A methionine lies exposed on one of the target's helices, a greasy spot with acidic side chains on either side of it. The target is a peptidase A2 domain-containing protein from Trichonephila inaurata madagascariensis, possibly just one domain of it. Every structure and every effect on binding here is inferred by computation, not observed.

The target: MAFLLSKKKKDLIELAEELGLIVEAGFTKPKLKDLIVKSPNYVEEDVKVMFDSIVKDRISTEEKAEKLRREEREYKLEKLRKQAEKNTNTMNNSENVQTPKLIHETFHV

The starting design, a 94-residue minibinder: NKFLIAIVKIQLIRLGSHHDRVMAPVNRPIAEVQAALAALGGGDGEEEARLEARLKSLYKTQMSVARDYVLARRALKMRLLDLEIEQAREERRQ

The predicted pose of the binder on its target:
Amino acid sequence: MAFLLSKKKKDLIELAEELGLIVEAGFTKPKLKDLIVKSPNYVEEDVKVMFDSIVKDRISTEEKAEKLRREEREYKLEKLRKQAEKNTNTMNNSENVQTPKLIHETFHV
Amino acid sequence: NKFLIAIVKIQLIRLGSHHDRVMAPVNRPIAEVQAALAALGGGDGEEEARLEARLKSLYKTQMSVARDYVLARRALKMRLLDLEIEQAREERRQ
């Protein structure tokens, strides 16, 4: 029972749907908890295991997505750094040649 | 890696179909007992108790089947997530 109190609404929606309950768009978290607890098939131990699994699935997904987003940001920054080094070396060696478009395209790739 | 992603997606569909097939013979008797209880209307206490005990047992089975499905599905969803992340990393390197 108490294990339902501090979790996201979408986790409660998924749990209710897996229990075979009908969920309407306007249901609040208290309403969803009441619906779940009053379900005819409610067995606290099994519902707790199911809900823990649903919540862990969401948390794992969010953590992995954030890690991938961070890695992509770092990859883009490294590309920009390498292009800046290349452009700096090119300007030192190539007088009177300007390549601002090359720098601009690096930001877009 | 795209091949493995397709395989896991197919496995998820098959798991859902299997769950439906296992749950149907649980849900059918539940509906029958519910109808029998409604038809009694409280007029036979011994029969009502018998039907309610049967219904309680069926609900426990329904819960067990639902629990097993959610756990099996999580295993496949986590594998799919890992494969999709690795595919995105591979595409970034190209």
């Amino acid at each position: 029972m108490a294990f339902l109190l501090s979790k996201k609404k979408k986790d409660l929606i998924e749990l209710a749907e897996e229990l075979g309950l009908i969920v309407e768009a306007g249901f609040t978290k208290p309403k969803l908890k009441d619906l779940i607890v009053k379900s005819p098939n409610y067995v606290e131990e099994d519902v707790k295991v199911m809900f823990d699994s649903i919540v862990k699935d969401r948390i794992s997904t969010e953590e992995k997505a954030e890690k991938l987003r961070r890695e992509e940001r770092e990859y883009k920054l490294e590309k920009l750094r390498k292009q800046a080094e290349k452009n700096t070396n090119t300007m030192n060696n190539s007088e009177n040649v300007q390549t601002p478009k090359l720098i601009h395209e690096t930001f877009h790739v | 890696n795209k091949f493995l992603i397709a395989i896991v997606k197919i496995q998820l569909i098959r798991l859902g179909s299997h769950h439906d097939r296992v749950m149907a013979p649980v849900n059918r008797p539940i509906a029958e007992v519910q109808a029998a209880l409604a038809a009694l209307g409280g007029g036979d206490g011994e029969e009502e108790a018998r039907l309610e005990a049967r219904l309680k047992s069926l609900y426990k089975t329904q819960m067990s089947v639902a629990r097993d499905y959610v756990l099996a599905r999580r295993a496949l969803k986590m594998r799919l997530l890992d494969l999709e992340i690795e595919q995105a990393r591979e595409e970034r390197r190209q």

The binder lays its second helix across the target's Met50, reaching from the loop around Pro40 to the helix bearing Glu71. Every change falls on this binder helix. Each step is made on the incumbent, the best design so far, and judged against it.

Q: The binder's Met63 nestles among the target's Leu19, Val43, Asp46, Val47 and Met50. Verdict on Met63 to Lys?

A: Predicted to be neutral, so the incumbent stays. The lysine keeps Leu19 and hydrogen bonds to the backbone of the target's Pro40 and Asn41. The binder shifts, loosening the hold of its Tyr59 and Gln62 on Asn41, while its Arg67 pairs with the target's Glu18. New polar contacts seem to offset lost packing.

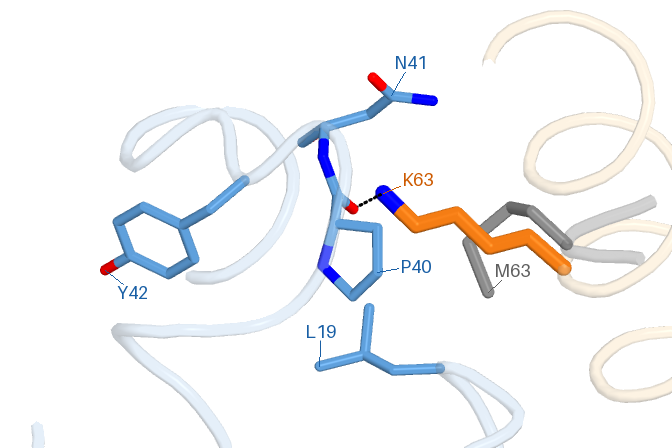
Met63 to Lys near the target's Leu19, Pro40 and Asn41, with the old binder overlaid on the new pose, the old side chain gray, the new orange and target residues blue. Each close-up shows one of several predicted models, with close polar atoms joined by dashes; the text counts only contacts that most of the models share.

Q: The binder's Val70 rests on the target's Glu18 and Met50, and its Leu81 on Thr61 and Lys64. Does binding get worse or better with Val70 to Leu and Leu81 to Arg?

A: Most likely neither, and the pair is set aside. Leu70 covers the same residues as the valine, while Arg81 only grazes Thr61. The binder's Arg74 takes over the target's Glu14 from Arg73. Both changes may be harmless, or they may cancel.

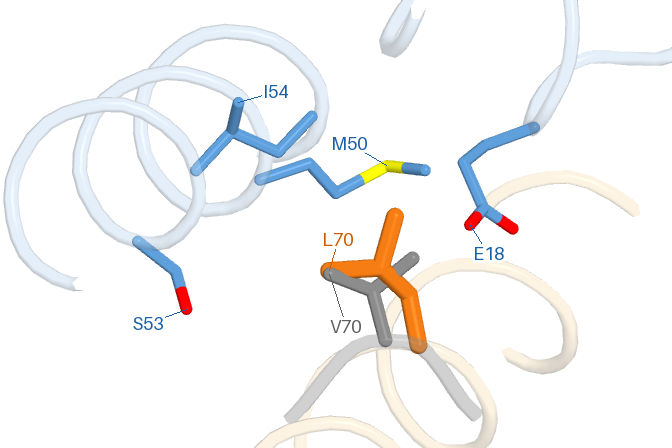
Val70 to Leu, with the target's Glu18 and Met50.

Q: The binder's Arg67 lies along the target's Asp46, Val49 and Met50, forming a salt bridge with Asp46. Does Arg67 to Met enhance affinity?

A: No, predicted affinity is greatly diminished. Methionine still touches Asp46 and Val49, but the salt bridge and the Met50 contact go, and other packing along the helix slips. It mimics arginine's greasy stem without the charged tip, which probably anchors this stretch.

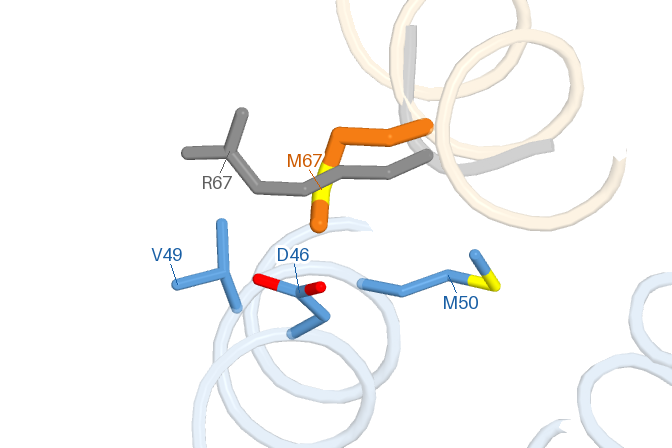
Arg67 to Met, with the target's Asp46, Val49 and Met50.

Q: Near the helix's end, the binder's Arg89 makes a salt bridge with the target's Glu71. If we introduce Arg89 to His, does binding go down?

A: No, it is predicted to go up, and His89 joins the incumbent. The histidine hydrogen bonds to the same glutamate. A compact ring may cost less to hold still than a flexible arginine, though the contacts alone do not explain the gain.

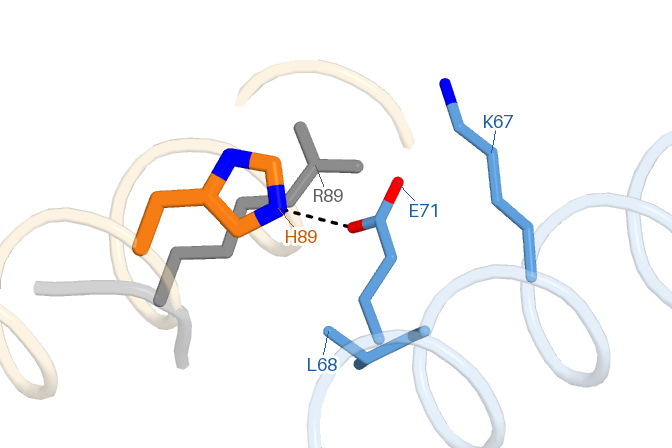
Arg89 to His, with the target's Lys67, Leu68 and Glu71.

Q: The binder's Arg67 still pairs with the target's Asp46 and leans on Met50. Verdict on Arg67 to Asn?

A: Severely detrimental, by prediction. The binder no longer settles into a reliable position, so there are no new contacts to read. Asparagine is polar but short and uncharged, and presumably replaces neither the salt bridge nor the packing.

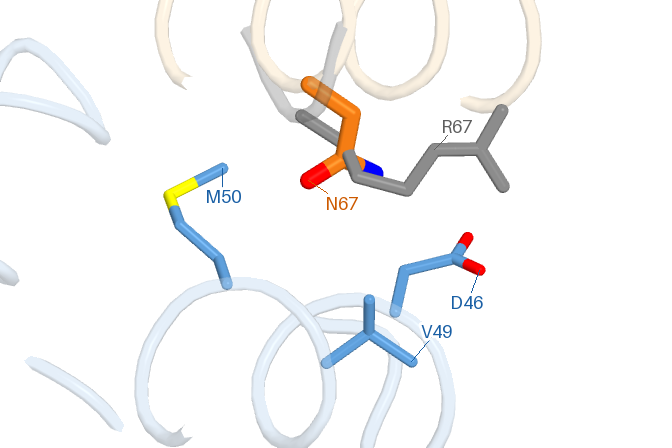
Arg67 to Asn, with the target's Asp46, Val49 and Met50.

Q: The binder's Met78 lies against the target's Asp57 and Ser60. Is binding worse or better with Met78 to Asn?

A: Worse, most likely. Asparagine only brushes Asp57, Ser60 and Lys64, and the binder's Arg74 loses a hydrogen bond to the backbone of the target's Lys56. Even against this polar surface, reach seems to matter more than polarity.

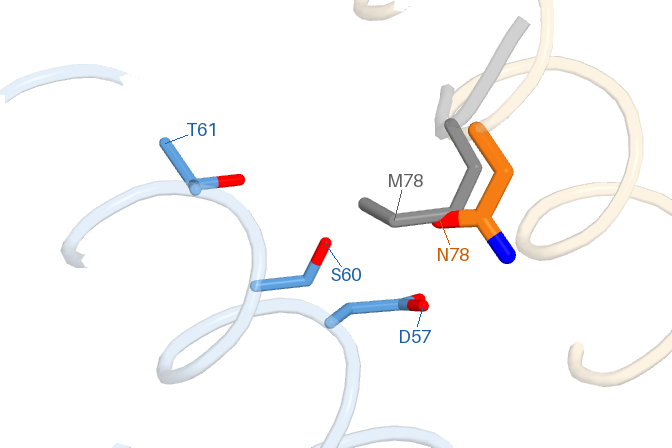
Met78 to Asn, with the target's Asp57, Ser60 and Thr61.

Q: The binder's Arg67 holds the target's Asp46 and Met50, and one turn along, its Leu71 touches Val49. Does Arg67 to Asn with Leu71 to Val enhance affinity?

A: No, it is expected to be sharply diminished. No dependable complex emerges. Asn67 had that effect alone, so we learn only that the valine does not rescue it.

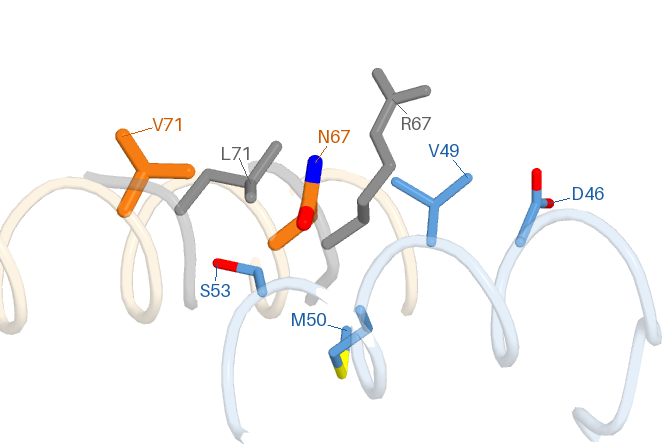
Arg67 to Asn and Leu71 to Val, with the target's Asp46, Val49, Met50 and Ser53.

Q: The binder's Tyr59 leans on Pro40 and Asn41 in the target's loop. If we make Tyr59 to Gln, does binding go down?

A: Yes, it drops in the model. Glutamine touches the same residues, so the difference probably lies in the quality of the contact. A flat aromatic ring offers proline a broad face that a thin, flexible chain cannot.

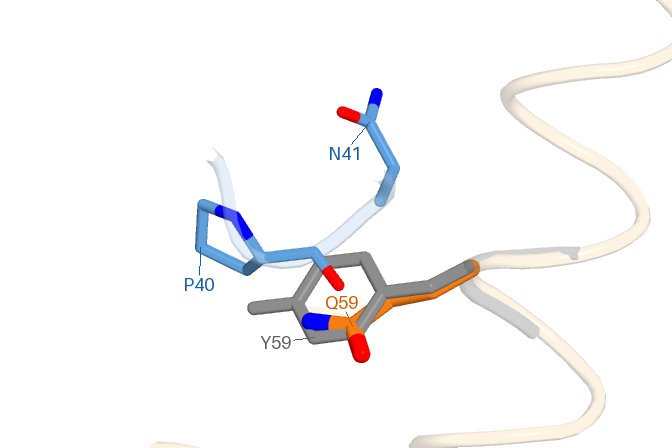
Tyr59 to Gln, with the target's Pro40 and Asn41.

Q: The binder's Leu71 sits on the target's Val49, and its Asp82 forms a salt bridge with Lys64. Verdict on Leu71 to Phe with Asp82 to Ser?

A: Predicted to be strongly detrimental. Phe71 adds contact with the target's Ser53, and Ser82 keeps a hydrogen bond to Lys64, but the charge pair is gone. The binder's Arg67 also loses its packing on Asp46, and Arg74 leaves Lys56. The bulky ring, the missing charge or both could be responsible.

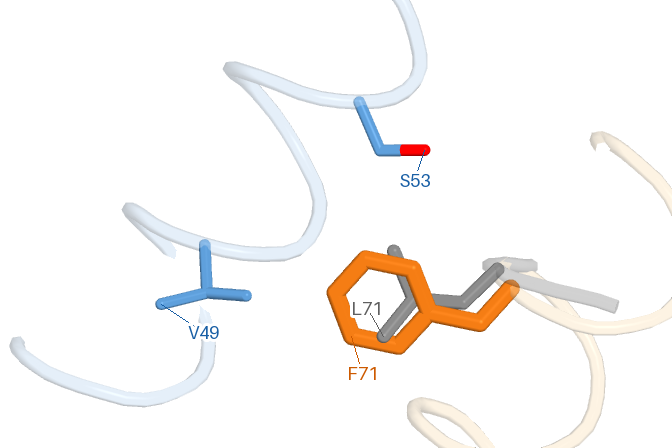
Leu71 to Phe, with the target's Val49 and Ser53.

Q: The binder's Arg92 pairs with the target's Glu72 and meets Tyr75 through packing and a backbone hydrogen bond. Does Arg92 to His make binding worse or better?

A: Most likely neither, so the arginine stays. Histidine hydrogen bonds to Glu72 and rests against the target's Glu71 and Tyr75. At this edge, a polar ring appears to serve about as well as a full charge.

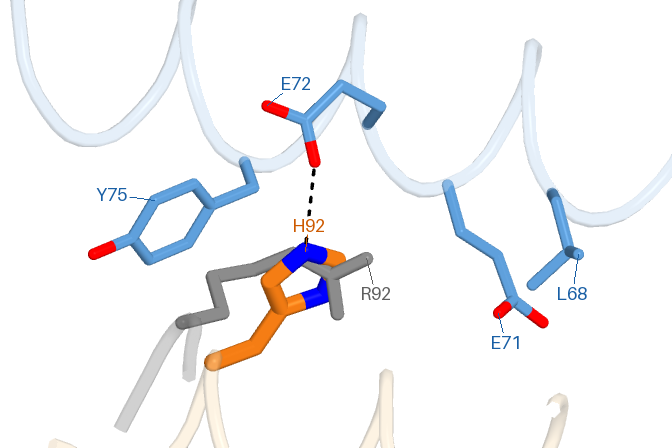
Arg92 to His, with the target's Glu71, Glu72 and Tyr75.

Q: The binder's Tyr59 covers the target's Pro40 and Asn41, and its Met63 fills the patch around Leu19, Val43, Val47 and Met50. Do Tyr59 to Arg and Met63 to Asn together enhance affinity?

A: No, computed affinity is much diminished, and the binder's placement becomes uncertain. Removing the ring while putting a short amide into a greasy patch plausibly unseats this end of the helix, but we cannot divide the blame.

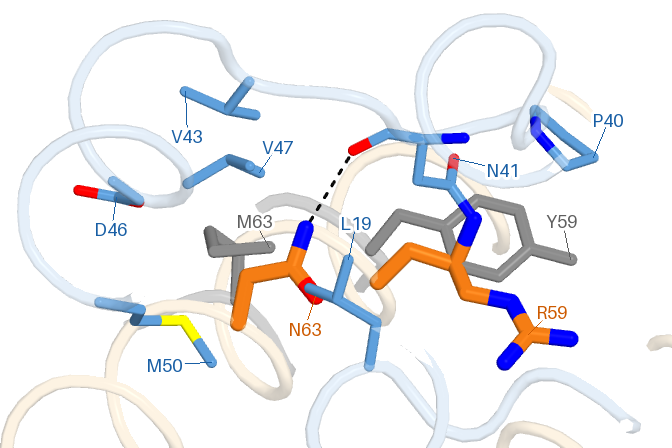
Tyr59 to Arg and Met63 to Asn, with the target's Leu19, Pro40, Asn41, Val43 and Met50.

Q: The binder's Tyr59 meets the target's Pro40 and Asn41, and its Met78 meets Asp57 and Ser60. With Tyr59 to Thr and Met78 to Lys, does binding go down?

A: Yes, it is predicted to drop steeply, and no trustworthy arrangement is found. Losing the ring is a reasonable suspect, given the glutamine result, but neither change is tested alone.

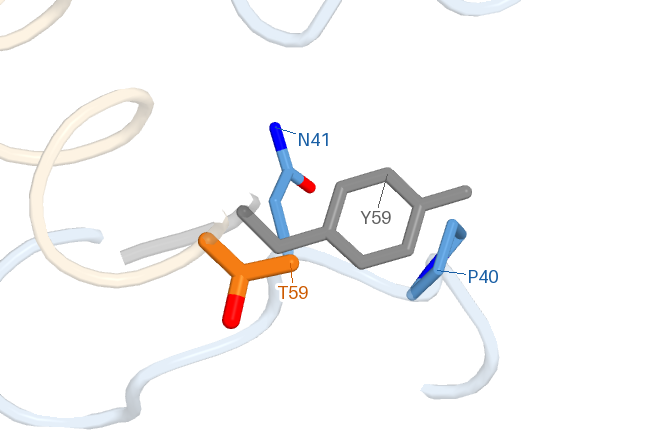
Tyr59 to Thr, with the target's Pro40 and Asn41.

Q: The binder's Ala66 touches the target's Met50. Its Arg74 runs along Ser53 and Lys56, bonding to the Lys56 backbone and pairing with Asp57. Verdict on Ala66 to Trp with Arg74 to Asn?

A: Detrimental, in the model. Trp66 lies on the target's Glu18 and Leu19, and the binder's Met63 loses Met50. Asn74 hydrogen bonds to Ser53 and touches Asp57 without a salt bridge. Crowding by the ring and loss of the charge are both plausible causes.

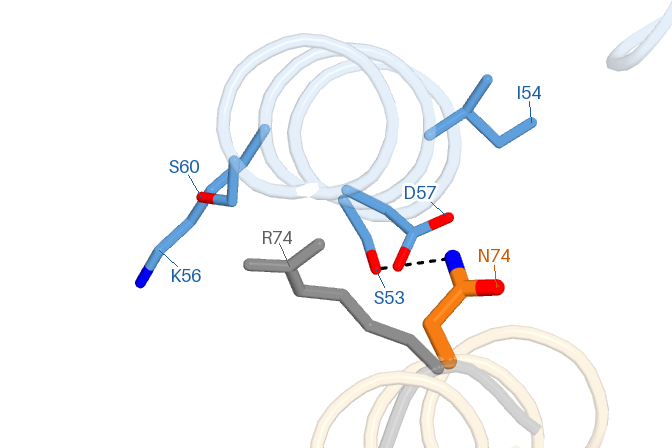
Arg74 to Asn, with the target's Ser53, Lys56 and Asp57.

Q: The binder's Gln62 hydrogen bonds to the target's Asn41. Is binding worse or better with Gln62 to Met?

A: Much worse, most likely. Methionine is similar in size and still touches Asn41, but the hydrogen bond is lost. That bond between amides probably helps fix the helix against the loop.

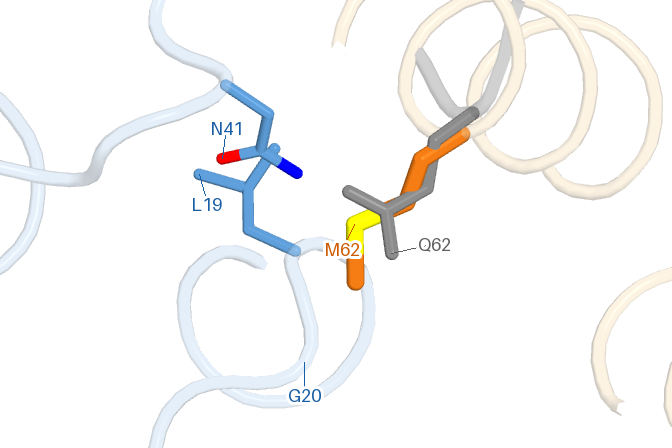
Gln62 to Met, with the target's Leu19, Gly20 and Asn41.

Q: The binder's Gln62 bonds to the target's Asn41, while its distant Arg92 engages Glu72 and Tyr75. Does Gln62 to Asn with Arg92 to Asp enhance affinity?

A: No, predicted affinity is diminished. Asn62 preserves the hydrogen bond, whereas Asp92 finds no lasting partner. An acid facing glutamates is the natural suspect, although the shorter amide may also cost something.

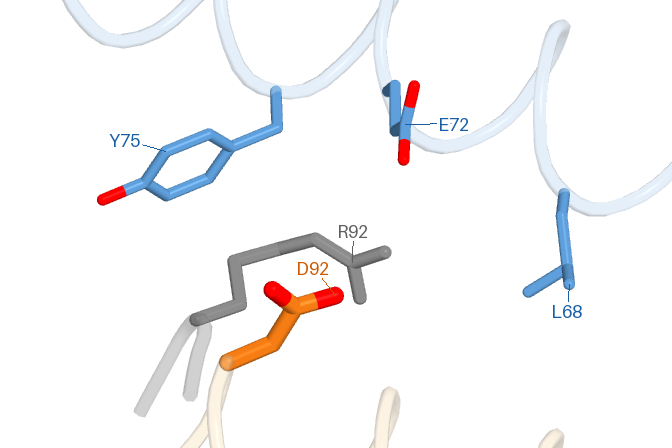
Arg92 to Asp, with the target's Leu68, Glu72 and Tyr75.

Q: The binder's Met63 sits among the target's Leu19, Asn41, Val43, Asp46, Val47 and Met50, and its Ala66 touches Met50. If we introduce Met63 to Leu and Ala66 to Gln, does binding go down?

A: No, it is predicted to go up, and both changes enter the incumbent. Leu63 gives up Leu19 and Val47 but adds the target's Tyr42, and Gln66 hydrogen bonds to the backbone of Glu18. The binder's Arg74 gains salt bridges with the target's Glu14 and Glu18 and contact with Ile54, while its Arg73 releases Glu14. A snug hydrophobic fit beside a new polar link may explain the gain, but the credit belongs to the pair.

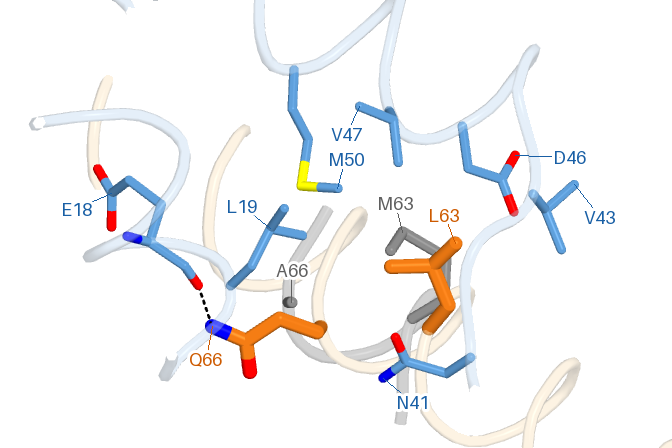
Met63 to Leu and Ala66 to Gln, with the target's Glu18, Asn41, Val43, Asp46 and Met50.

Q: In this incumbent, the binder's Arg67 keeps its salt bridge to the target's Asp46 and its contact with Met50. Verdict on Arg67 to Phe?

A: Heavily detrimental, by computation, with no convincing docked position. A greasy chain, a small amide and an aromatic ring have each fallen far short here. All lack the positive charge, which suggests that Asp46 needs it.

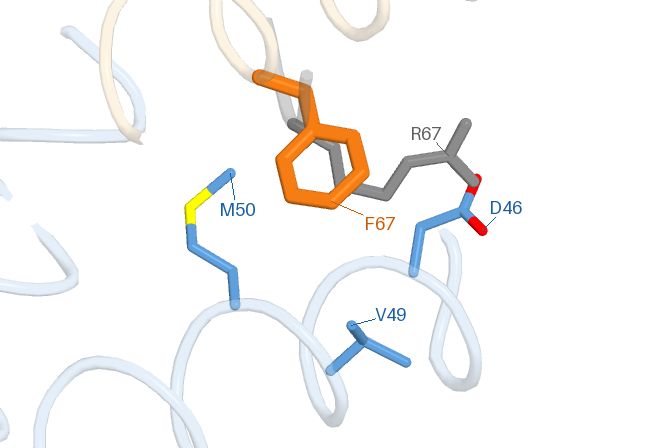
Arg67 to Phe, with the target's Asp46, Val49 and Met50.

Q: The binder's Arg73 forms a salt bridge with the target's Glu18. Does Arg73 to Phe make binding worse or better?

A: Worse, most likely. The ring makes no persistent contact with the target. The binder's Gln66 engages Glu18 more closely, but apparently cannot make up for the lost charge pair.

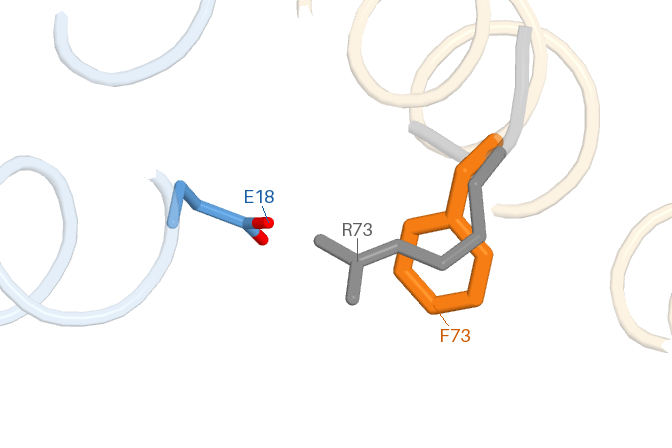
Arg73 to Phe, with the target's Glu18.

Q: The binder's Met78 now rests on the target's Asp57. Does Met78 to Arg enhance affinity?

A: No, predicted affinity is comparable, and the methionine stays. Arginine keeps the packing and adds a salt bridge to Asp57, while the binder's Leu81 loses the target's Lys64. Asp57 already pairs with the binder's Arg74, so another positive charge may add little.

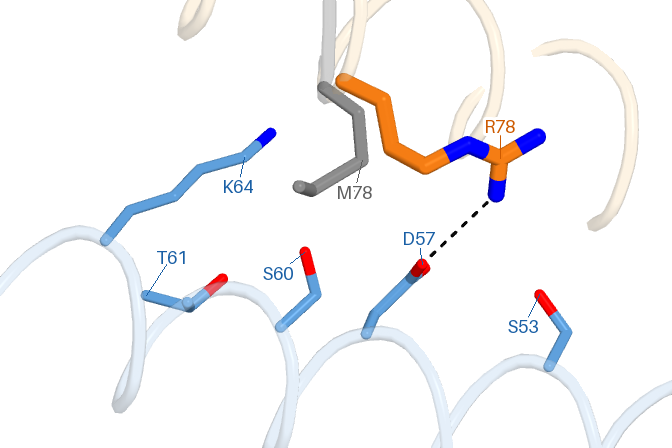
Met78 to Arg, with the target's Asp57, Ser60 and Lys64.

The best design overall carries Met63 to Leu, Ala66 to Gln and Arg89 to His. It is predicted to bind far better than the start, with a confidently modelled interface.

Its sequence: NKFLIAIVKIQLIRLGSHHDRVMAPVNRPIAEVQAALAALGGGDGEEEARLEARLKSLYKTQLSVQRDYVLARRALKMRLLDLEIEQAHEERRQ

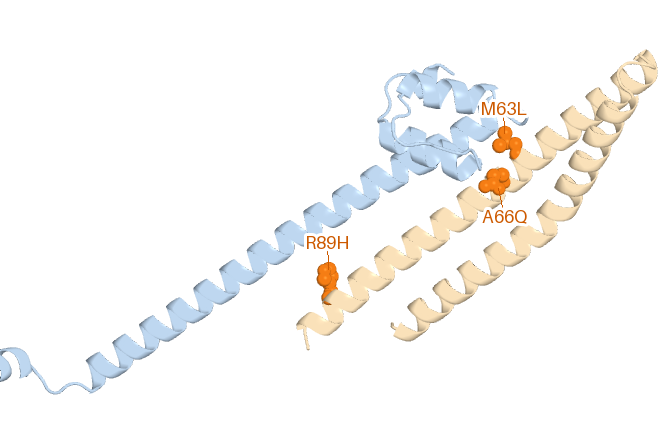
The whole final complex, with the target pale blue, the binder pale orange and the side chains that differ from the start as orange spheres.

So what does this target want? The predictions favor a helix that covers the target's Met50 with hydrophobic side chains and meets the surrounding acids with arginines. The clearest requirement is arginine at binder position 67, facing Asp46. Arginines at 73 and 74 serve the target's Glu14, Glu18 and Asp57, though 74 is never changed alone.

At the target's loop, the predictions favor an aromatic ring at binder position 59 against Pro40 and a hydrogen-bonding amide at 62 for Asn41. Leucine at 63 and glutamine at 66 do well together. Further along, 78 suits a long side chain, methionine or arginine. Histidine is preferred at 89, opposite the target's Glu71, and arginine or histidine serves at 92. The binder's Val70, Leu71, Leu81, Asp82 and Ile85 complete the interface, with no test of their own.

The modelled losses warn against uncharged replacements at binder positions 67 and 73, a purely greasy side chain at 62, giving up the ring at 59 and a short side chain at 78. Less certainly, they also warn against an acid at 92.